Designing a Minibinder Against a Class I SAM-Dependent Methyltransferase

Our target is a class I SAM-dependent methyltransferase from Gammaproteobacteria, perhaps one domain of the full protein. Enzymes of this family transfer methyl groups from S-adenosylmethionine to their substrates.

Target sequence: MITIRDTAPEAMCDAVEINSGLVRYLRENFNGVRVQCGDFMEWQPVQYYSRIIMNPPFSHGQDIRHILRAFSLLRPGGVLVAVCLNGPRQQEKLFPFSDVRKELPRGTFAYTDVPTMIIRLRA

Against it we set a minibinder of 69 residues.

Starting design: MEELLKIIAEFFSDDPDREYDYSEEGTVIPSDEDDPNEVKALKLFSALLKIALRFKEKGNFVVASNTKQ

In silico complex, binder last:
Amino acid sequence: MITIRDTAPEAMCDAVEINSGLVRYLRENFNGVRVQCGDFMEWQPVQYYSRIIMNPPFSHGQDIRHILRAFSLLRPGGVLVAVCLNGPRQQEKLFPFSDVRKELPRGTFAYTDVPTMIIRLRA
Amino acid sequence: MEELLKIIAEFFSDDPDREYDYSEEGTVIPSDEDDPNEVKALKLFSALLKIALRFKEKGNFVVASNTKQ
């Protein structure tokens, strides 16, 4: 449900990005997206979402924290799809809420030796 | 990259009867392993937005990485 903007009330997508250069690029190149600049962990949306897709930072358990916060923003019956590490801690914290997962090939994200996955959580 | 985006789009659709050909739009942005990390992040974010915008029937939200991966 979108209730906070007077432009494109049928807007299908909100986005949050901390890098202002990326925000500017996204605003200039995409229609139907409300791009907001900010830190997702501190961002205060005014609505709940039916579907969320995210590529969070992986280090220091940030993927888990971002995913669980995003999960809390889902409407009942909503789904969250994320890329994250597939290590023991992710499995412990995320699998109770997840209905499907797919482990990614090693090297998909060159900056990590830990396996990664695509995970879907259902509220 | 193309396989990653295909899986993401399939999970995101949440409709087993809905099939979507991701090779025609959401995956045409070329990726290069030599790209700087910022360019890779931009290309990935753009692809995720294209996926979300193709499923406009419900409110969607896309979160970009707050730091490099």

All the poses and binding outcomes discussed here are computed from models of the two chains together; none is measured.

How does the starting design sit? In the model, three parts of the binder meet the target. Helix 1 lays L4, I7, I8 and F11 against a largely greasy patch that includes target V81, V100, L104 and I118. At its end, the backbones of F12 and S13 hydrogen-bond to target R51, and D14 forms salt bridges with target R120 and R122. Helix 2 sets L42, F45, L49 and L53 among target L22, Y25, L26, F30 and V33, while L48 packs against target I53. Finally, a strand running from about residue 60 to 66 lies near target residues 12 to 18 and 47 to 55, mostly with light contacts, though N66 hydrogen-bonds to target H66.

In each trial, mutations are made together on the parent sequence, the best design so far. A variant becomes the new parent only if it is predicted to bind better.

1. Q: Could you kindly advise me whether F45W/K56W/F61L/N66I weakens or strengthens the predicted grip of this binder on the target?

A: Weakens it, by a large margin in the prediction, so the parent sequence stays. In helix 2, F45 packs on target A15, E17 and L26; W45 sits on R51 and I53 instead. K56, in the loop after helix 2, has no steady partner, whereas W56 packs on target N55, V83 and F109. In the strand, L61 gains backbone pairing with target N55, but I66 gives up the hydrogen bond from N66 to target H66 and packs on Q47 and Y49. The whole pose is different. A likely reason is that these new contacts come at the price of the old arrangement, and the four mutations cannot be judged separately.

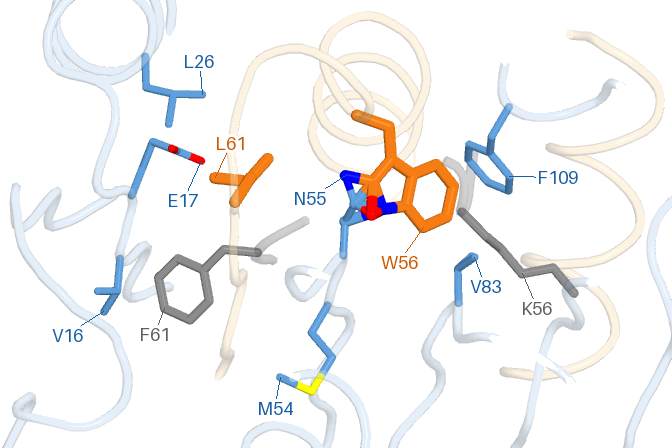
Close-up of F61L and K56W, with the old side chains in gray, the new ones in orange and target residues, including N55, V83 and F109, in blue. The close-ups each come from a single predicted structure, whose polar contacts are dashed; the description keeps to bonds found in a majority of the models.

2. Q: Consider V62F/V63S/S65R, three neighboring changes in the strand. Does the set raise, lower, or preserve predicted binding to the target?

A: Lowers it, plainly, according to the model, and the parent sequence is kept. V62 only grazes target D14, A15, V16 and I53, while F62 packs firmly on I53. V63 lightly touches target V16 and I53, and S63 does little more, reaching M54 and N55 just as lightly. S65 has only light contacts, but R65 packs on target E17, an oppositely charged partner. On paper, two of the three positions gain. Perhaps the small, polar S63 suits the greasy surroundings of V16 and I53 less well than valine, but the contacts do not really account for the loss.

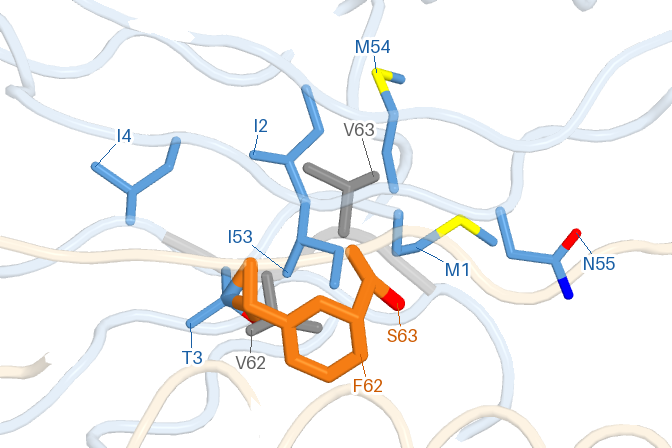
Close-up of V62F and V63S, with target residues including I53, M54 and N55.

3. Q: How does the S46L/G59A/N60V/V63A variant stack up against the parent sequence on predicted binding?

A: Behind it, by a plain margin in the prediction, so nothing is carried forward. In helix 2, S46 packs on target F30, while L46 turns to Y25. Near the start of the strand, A59 packs on target Y49 and pairs with S50 through the backbone. V60 pairs with D14, and A63 pairs with I53 and packs on M54, where the original residues make only light contacts. But the pose shifts: binder L42 loses target Y25, and F45 loses A15 and E17. The inference is that the new strand contacts do not repay the packing lost from helix 2.

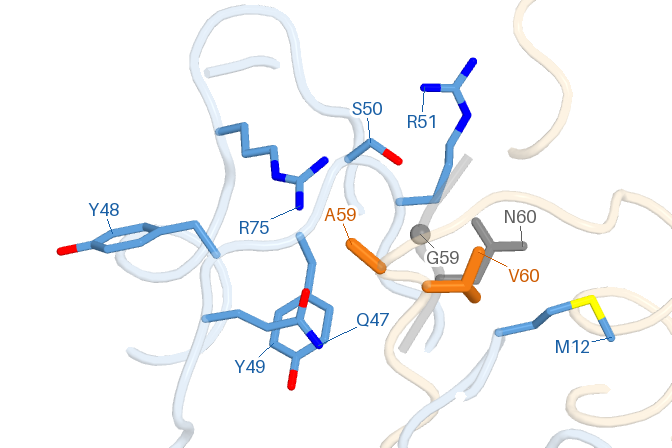
Close-up of N60V and G59A, with target residues including Y49, S50 and R51.

4. Q: Where does the L4A/F11A/V63T/Q69G variant land relative to the parent sequence in predicted binding?

A: Below it, and far below; the model finds no pose it can trust, and the parent sequence remains. Before the change, L4 in helix 1 packs on target L104 and I118, and F11 covers V81, V100, R101, K102, I118 and R120. V63 in the strand makes light contacts, while Q69 at the tail packs on target P57 and its side chain hydrogen-bonds to the backbone of F58. No reliable contacts can be listed afterwards. A reasonable inference is that alanine at both 4 and 11 strips too much greasy surface from helix 1, though the other two mutations may share the blame.

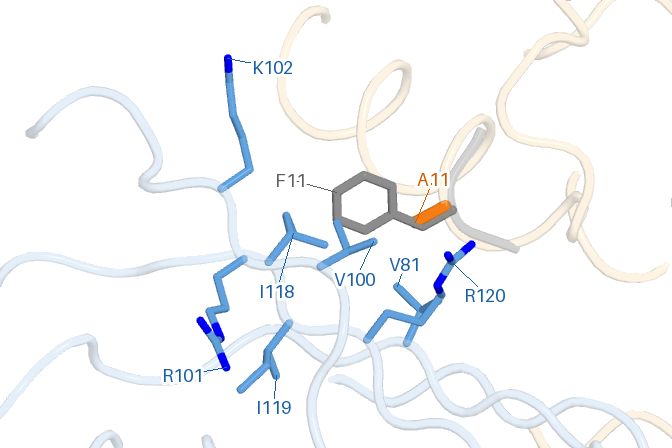
Close-up of F11A, with target residues including V81, V100, K102, I118 and R120.

5. Q: Is predicted binding gained or reduced with L4W/A52I/N60H/V63L?

A: Neither; it is predicted to be about the same, and the parent sequence is retained. W4 in helix 1 keeps target L104 and I118 and adds V83, T108 and F109. In helix 2, A52 merely brushes target C13, while I52 packs on C13 and I53. In the strand, H60 packs on target M12, Q47 and Y49 and hydrogen-bonds to Q47; L63 packs on I53 and gains backbone pairing with D14 and V16. Against this, binder D14 loses its packing on target V79. So many added contacts might lead us to expect a gain, and the contacts do not explain why none is predicted.

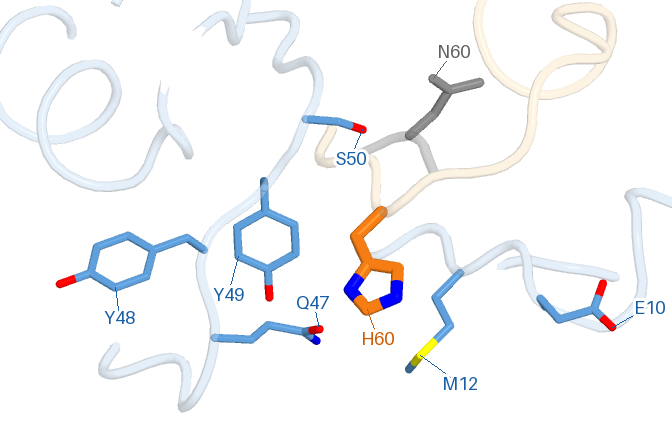
Close-up of N60H, with target residues including M12, Q47, Y49 and S50.

6. Q: Give a verdict on F45I/N60E/F61Y/V62L: tighter, looser, or same predicted binding?

A: Tighter, plainly so in the prediction, and all four mutations are carried forward into a new parent sequence. In helix 2, I45 keeps target L26 but gives up A15 and E17. The strand changes more. N60 makes only light contacts, whereas E60 packs on target Q47, Y49 and R75 and forms a salt bridge with R75. Y61 packs on target C13 and R51 and pairs with M12 and D14 through the backbone. L62 packs on D14, W43, Y49 and I52 and pairs with R51 and I53. The opposite charges of E60 and target R75 offer one plausible reason, but the trial does not separate the four contributions.

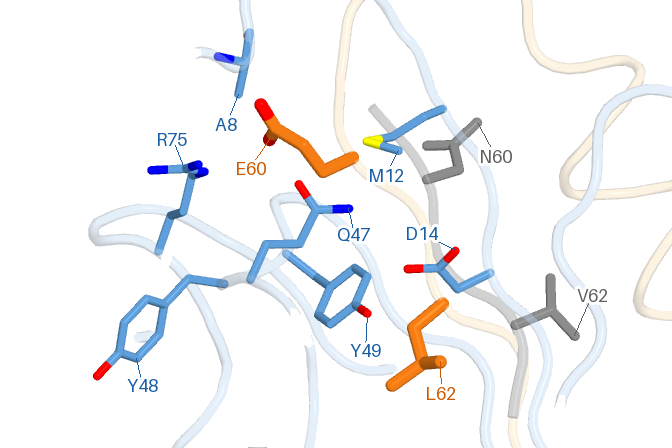
Close-up of N60E and V62L, with target residues including Q47, Y49 and R75.

7. Q: Could you kindly advise me whether D14E/E60G/Y61F/L62V weakens or strengthens the predicted grip on the target?

A: Weakens it, by a large margin in the prediction, and the parent sequence stands. D14, in the loop after helix 1, has salt bridges with target R120 and R122; E14 merely brushes R51. G60 keeps the backbone bonds to target S50 and R51 but loses the salt bridge with R75. F61 keeps its backbone pairing and packs on R51, I52 and I53, while V62 loses only the contact with target D14. Binder F12 and S13 also lose their backbone bonds to R51. The likeliest reason is the loss of charge pairing at both 14 and 60.

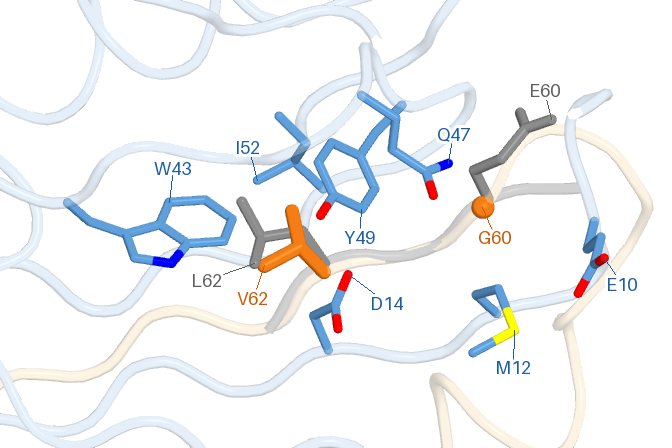
Close-up of L62V and E60G, with target residues including W43, Q47, Y49 and I52.

8. Q: Consider I8W/L49I/K68F/Q69F. Does it raise, lower, or preserve predicted binding?

A: Lowers it, plainly, in the model's estimate, so the parent sequence is unchanged. W8 in helix 1 keeps target I53 and I118 and adds V81 and V83. I49 in helix 2 holds the same partners as leucine, target L26 and F30. At the tail, F68 packs on I18, which K68 barely reaches, and F69 trades target P57 for N19. Elsewhere, binder F55 loses target R51, and N66 loses its backbone pairing with N55. That lost pairing may contribute, but the contacts give no clear explanation.

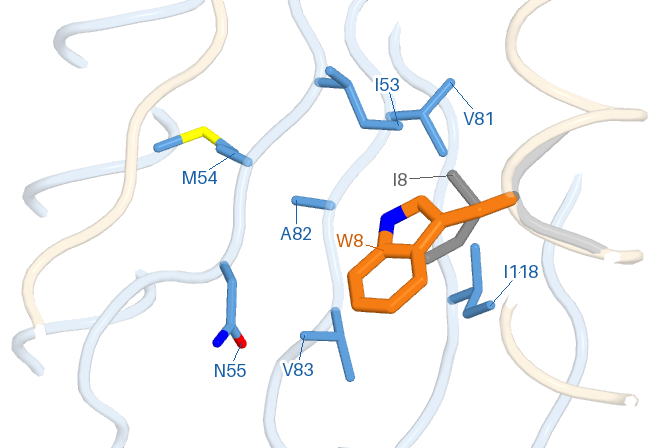
Close-up of I8W, with target residues including I53, V81, V83 and I118.

9. Q: How does the L44E/L49M/E57K variant stack up against the parent sequence on predicted binding?

A: Behind it, by a plain margin in the prediction, and the parent sequence is kept. In helix 2, L44 lightly touches target N55, while E44 hydrogen-bonds to it. M49 keeps target L26 and F30 and adds V33. In the loop beyond, E57 has a salt bridge with target R51, and K57 puts a second positive charge near that arginine. The tail residue Q69 also loses its packing on P57. Replacing attraction with repulsion at R51 is the plainest candidate reason, though the three mutations are not tested apart.

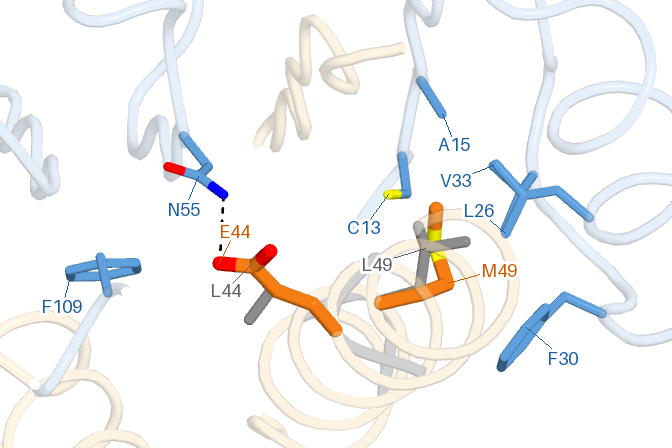
Close-up of L49M and L44E, with target residues including L26, F30, V33 and N55.

10. Q: Where does the S13A/I45V/S46D/E57D variant land relative to the parent sequence in predicted binding?

A: On par, as far as the prediction can tell, so the parent sequence stays. At the end of helix 1, A13 loses the backbone hydrogen bond to target R51 and only brushes it. In helix 2, V45 keeps L26 and adds L22, while D46 keeps F30 and adds packing and a hydrogen bond with Y25. In the loop, D57 loses the salt bridge that E57 makes with target R51. A fair inference is that the gains in helix 2 offset the losses around R51.

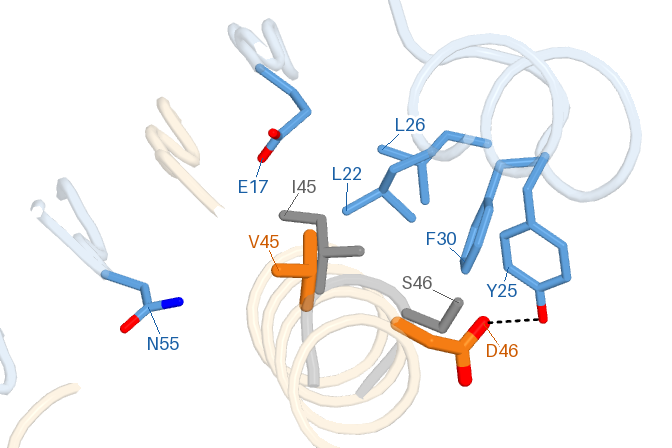
Close-up of S46D and I45V, with target residues including L22, Y25, L26 and F30.

11. Q: Is predicted binding gained or reduced with L42F/L48A/E60L?

A: Reduced, and by a large margin in the prediction; the parent sequence holds. In helix 2, F42 packs on the same target residues as leucine, L22 and Y25, and A48 still meets I53, though with a smaller side chain. In the strand, L60 packs on target M12, Q47 and Y49 and keeps the backbone bonds to S50 and R51, but R75 loses its partner. Binder D14 also exchanges its salt bridge with target R120 for one with R51. The uncharged leucine cannot answer R75 as glutamate does, which may explain part of the loss.

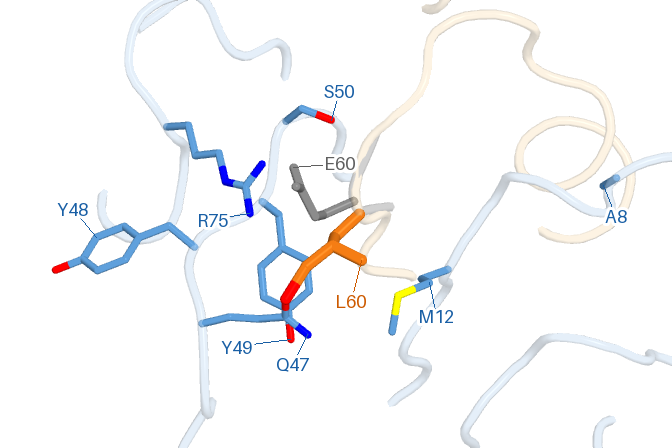
Close-up of E60L, with target residues including M12, Q47, Y49 and R75.

12. Q: Give a verdict on L4M/F12Y/S65I: tighter, looser, or same predicted binding?

A: Looser, by a large margin in the prediction, so the parent sequence is retained. In helix 1, M4 keeps target L104 and picks up T108 and F109 but loses I118. Y12 packs on target R51, I52, I53 and V81, yet the backbone hydrogen bond to R51 is gone. In the strand, S65 pairs with V16 and hydrogen-bonds to E17; I65 moves to C13, S50 and R51. The pose shifts, and binder D14 loses its salt bridge with R120. Isoleucine's side chain cannot replace serine's hydrogen bond to E17, a possible part of the reason.

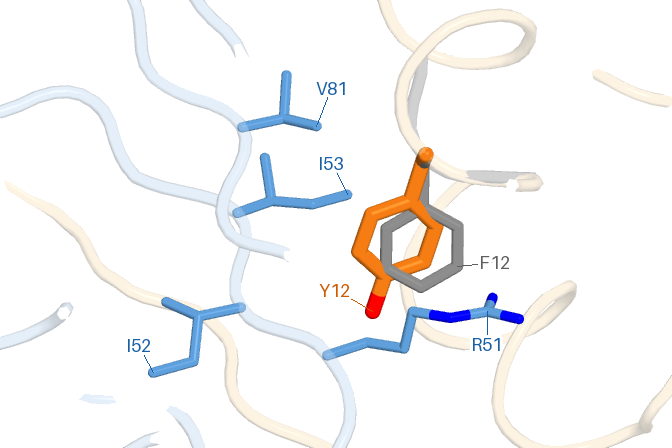
Close-up of F12Y, with target residues R51, I52, I53 and V81.

13. Q: Could you kindly advise me whether D14E/E60G/L62V/S65V weakens or strengthens the predicted grip on the target?

A: Weakens it, again by a large margin in the prediction, and the parent sequence remains. E14 keeps a salt bridge with target R122 and gains one with R51, but loses R120. In the strand, G60 no longer reaches R75 and pairs with N55 instead. V62 leaves its former partners for F40 and M54, and V65 takes up C13, S50 and R51. The pose is a different one. Glycine has no side chain with which to hold R75, which may help to unseat the strand, but the four mutations remain entangled.

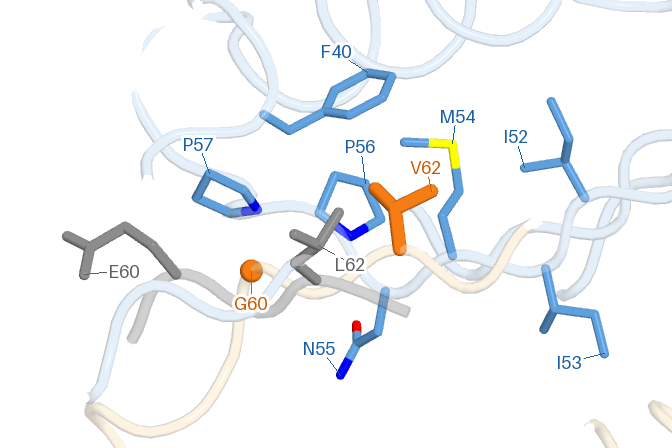
Close-up of L62V and E60G, with target residues including F40, I53, M54 and N55.

14. Q: Consider E3Y/F12Y/A52N. Does it raise, lower, or preserve predicted binding?

A: Lowers it, by a large margin; the model again offers no trustworthy pose, and the parent sequence stays. Before the change, E3 in helix 1 has no steady target contact. F12 packs on target R51 and I53 and hydrogen-bonds to R51 through its backbone, and A52 in helix 2 lightly touches C13 and I53. The new contacts cannot be read. One tentative inference is that tyrosine and asparagine bring polar groups toward greasy I53, but no single mutation can be held responsible.

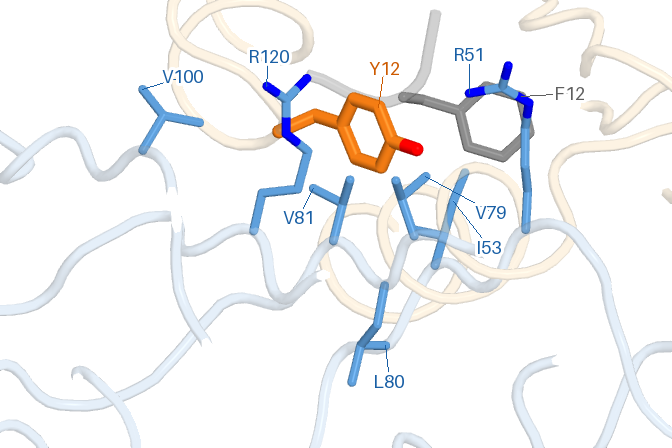
Close-up of F12Y, with target residues including R51, I53, V81 and R120.

15. Q: How does the F11W/E60N/Y61F variant stack up against the parent sequence on predicted binding?

A: Behind it, plainly, in the prediction, so the parent sequence is kept. W11 in helix 1 retains every partner of F11 and adds target I119. F61 in the strand keeps all the listed contacts of tyrosine. N60 holds its backbone bonds to target S50 and R51 and hydrogen-bonds to Q47, but loses Y49 and R75. Asparagine carries no charge, so it cannot form the salt bridge with R75; that is the most visible local loss. Binder F55 also loses R51, and Q69 loses P57.

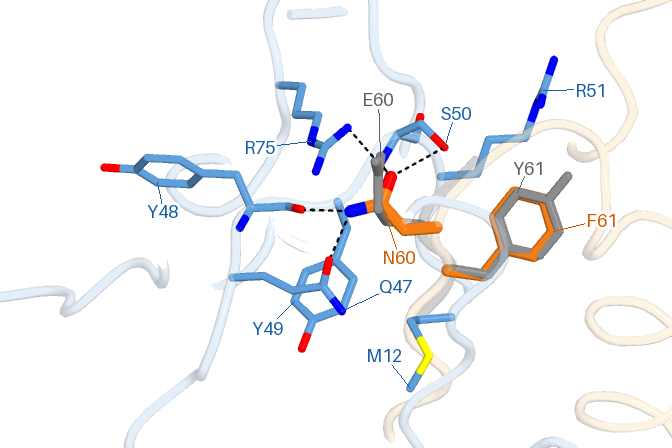
Close-up of E60N and Y61F, with target residues including Q47, Y49, R51 and R75.

16. Q: Where does the D14E/E60S/Y61F/L62V variant land relative to the parent sequence in predicted binding?

A: Below it, by a plain margin in the prediction, and no mutation is adopted. E14 moves its salt bridge from target R120 and R122 to R51. In the strand, S60 packs on P9 and Y49, and its side chain hydrogen-bonds to the backbones of Y48 and S50, but R75 is left without its partner. F61 and V62 keep the listed contacts of the residues they replace. The likely reason lies in the charge pairs disturbed at 14 and 60, not in the two conservative swaps, though this trial cannot prove it.

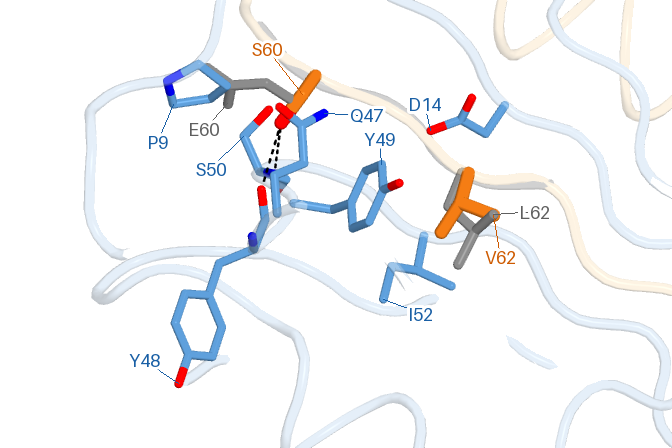
Close-up of E60S and L62V, with target residues including P9, Y48, Y49 and S50.

17. Q: Is predicted binding gained or reduced with S13N/L62Y/N66W?

A: Reduced, plainly, according to the prediction, so the parent sequence stands. N13 at the end of helix 1 only brushes target R51, losing the backbone bond. In the strand, L62 gives way to Y62, which packs on R51 instead of D14, W43, Y49 and I52 and pairs with M12 and D14. N66 pairs with N55 and packs on P57; W66 moves to V16 and E17. Both larger aromatic residues take new partners, perhaps because their size does not suit the old positions.

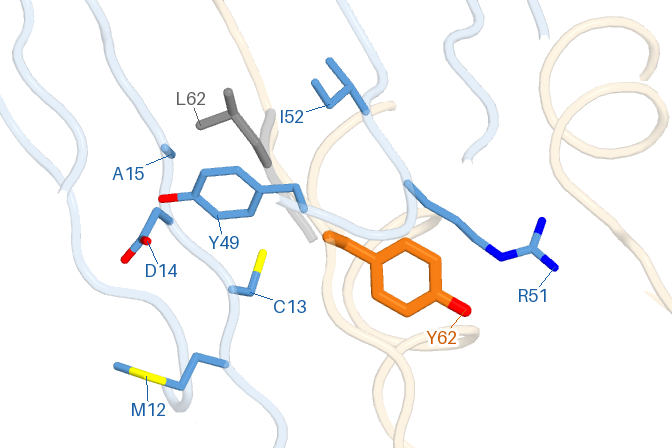
Close-up of L62Y, with target residues including M12, D14, Y49, R51 and I52.

18. Q: Give a verdict on D34F/N66D/K68R: tighter, looser, or same predicted binding?

A: Tighter, by a plain margin in the prediction, and all three mutations join the parent sequence. D34, in the loop before helix 2, has no steady target contact, while F34 packs on target G21, L22 and Y25. D66 in the strand keeps its pairing with N55 and its packing on P57, though it sits near the like charge of D39. At the tail, R68 packs on I18 and forms a salt bridge with D39. Binder E38 also gains a hydrogen bond to N19. The inference is that F34 and R68 each meet a fitting partner, greasy or oppositely charged, but their shares are not separated.

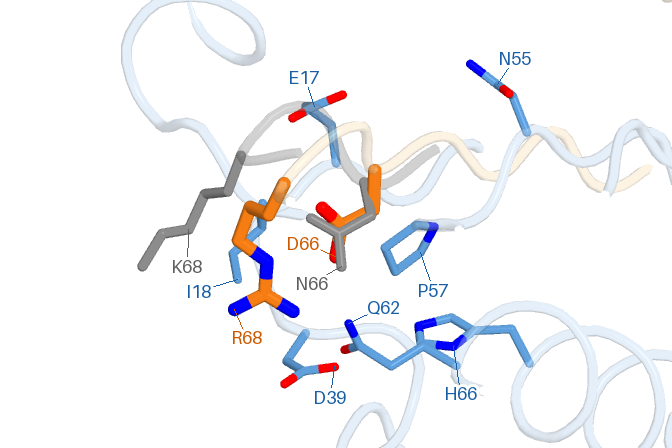
Close-up of N66D and K68R, with target residues including I18, D39, N55 and P57.

19. Q: Could you kindly advise me whether S13A/T27N/F55V weakens or strengthens the predicted grip on the target?

A: Neither; the predicted grip is essentially unchanged, and the parent sequence stays. A13 at the end of helix 1 makes a backbone hydrogen bond to target R51, which S13 only brushes in this parent. In the loop between the helices, T27 lightly touches Y25 and N27 has no steady contact. At the end of helix 2, F55 packs on R51, while the smaller V55 only grazes it. Small gains elsewhere, such as binder L53 on V33, may balance that loss.

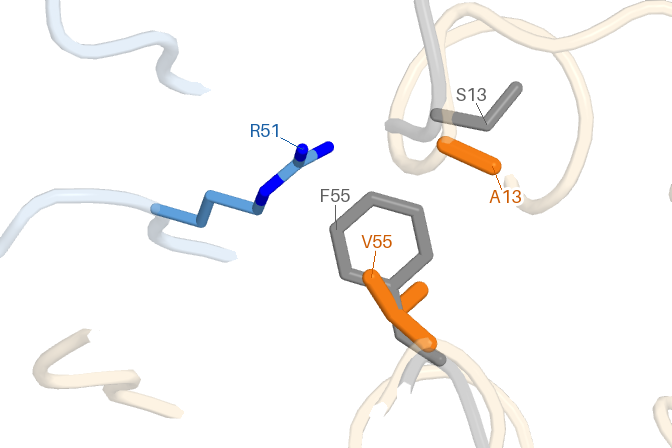
Close-up of F55V and S13A, with target residue R51.

The overall best is therefore the parent sequence formed in trial 18. It carries D34F, F45I, N60E, F61Y, V62L, N66D and K68R, and is predicted to bind far better than the starting design.

Final design: MEELLKIIAEFFSDDPDREYDYSEEGTVIPSDEFDPNEVKALKLISALLKIALRFKEKGEYLVASDTRQ

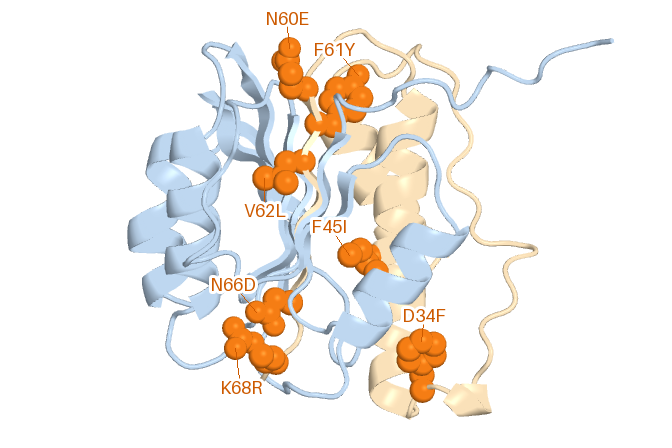
The whole final complex, with the target in pale blue, the binder in pale orange and the side chains that differ from the start as orange spheres.

What, then, does this target want from a binder? The predictions favor a greasy helix 1, with L4, I7, I8 and F11 covering target V81, V100, L104 and I118. Tryptophan at 4 appears tolerable, but alanine at 4 and 11 together is a poor bet. F12 is best left alone, since tyrosine there appears only in variants predicted to be far worse. D14 suits target R120 and R122; glutamate is doubtful, though it was always tried alongside changes at 60.

Helix 2 needs greasy side chains at 42, 45, 48 and 49, facing target L22, L26, F30 and I53, and F34 just before it extends that surface to G21 and Y25. Isoleucine and valine both look acceptable at 45.

In the strand, the predictions favor a negative charge at 60 to meet target R75. Once glutamate is in place, glycine, leucine, asparagine and serine all come with losses, always in company with other mutations. Leucine at 62 looks sound, while tyrosine comes with a loss. At the tail, R68 suits target D39.

What should we avoid? Above all, removing the charge at 60, placing lysine at 57 beside target R51, and trusting added contacts when the pose has moved.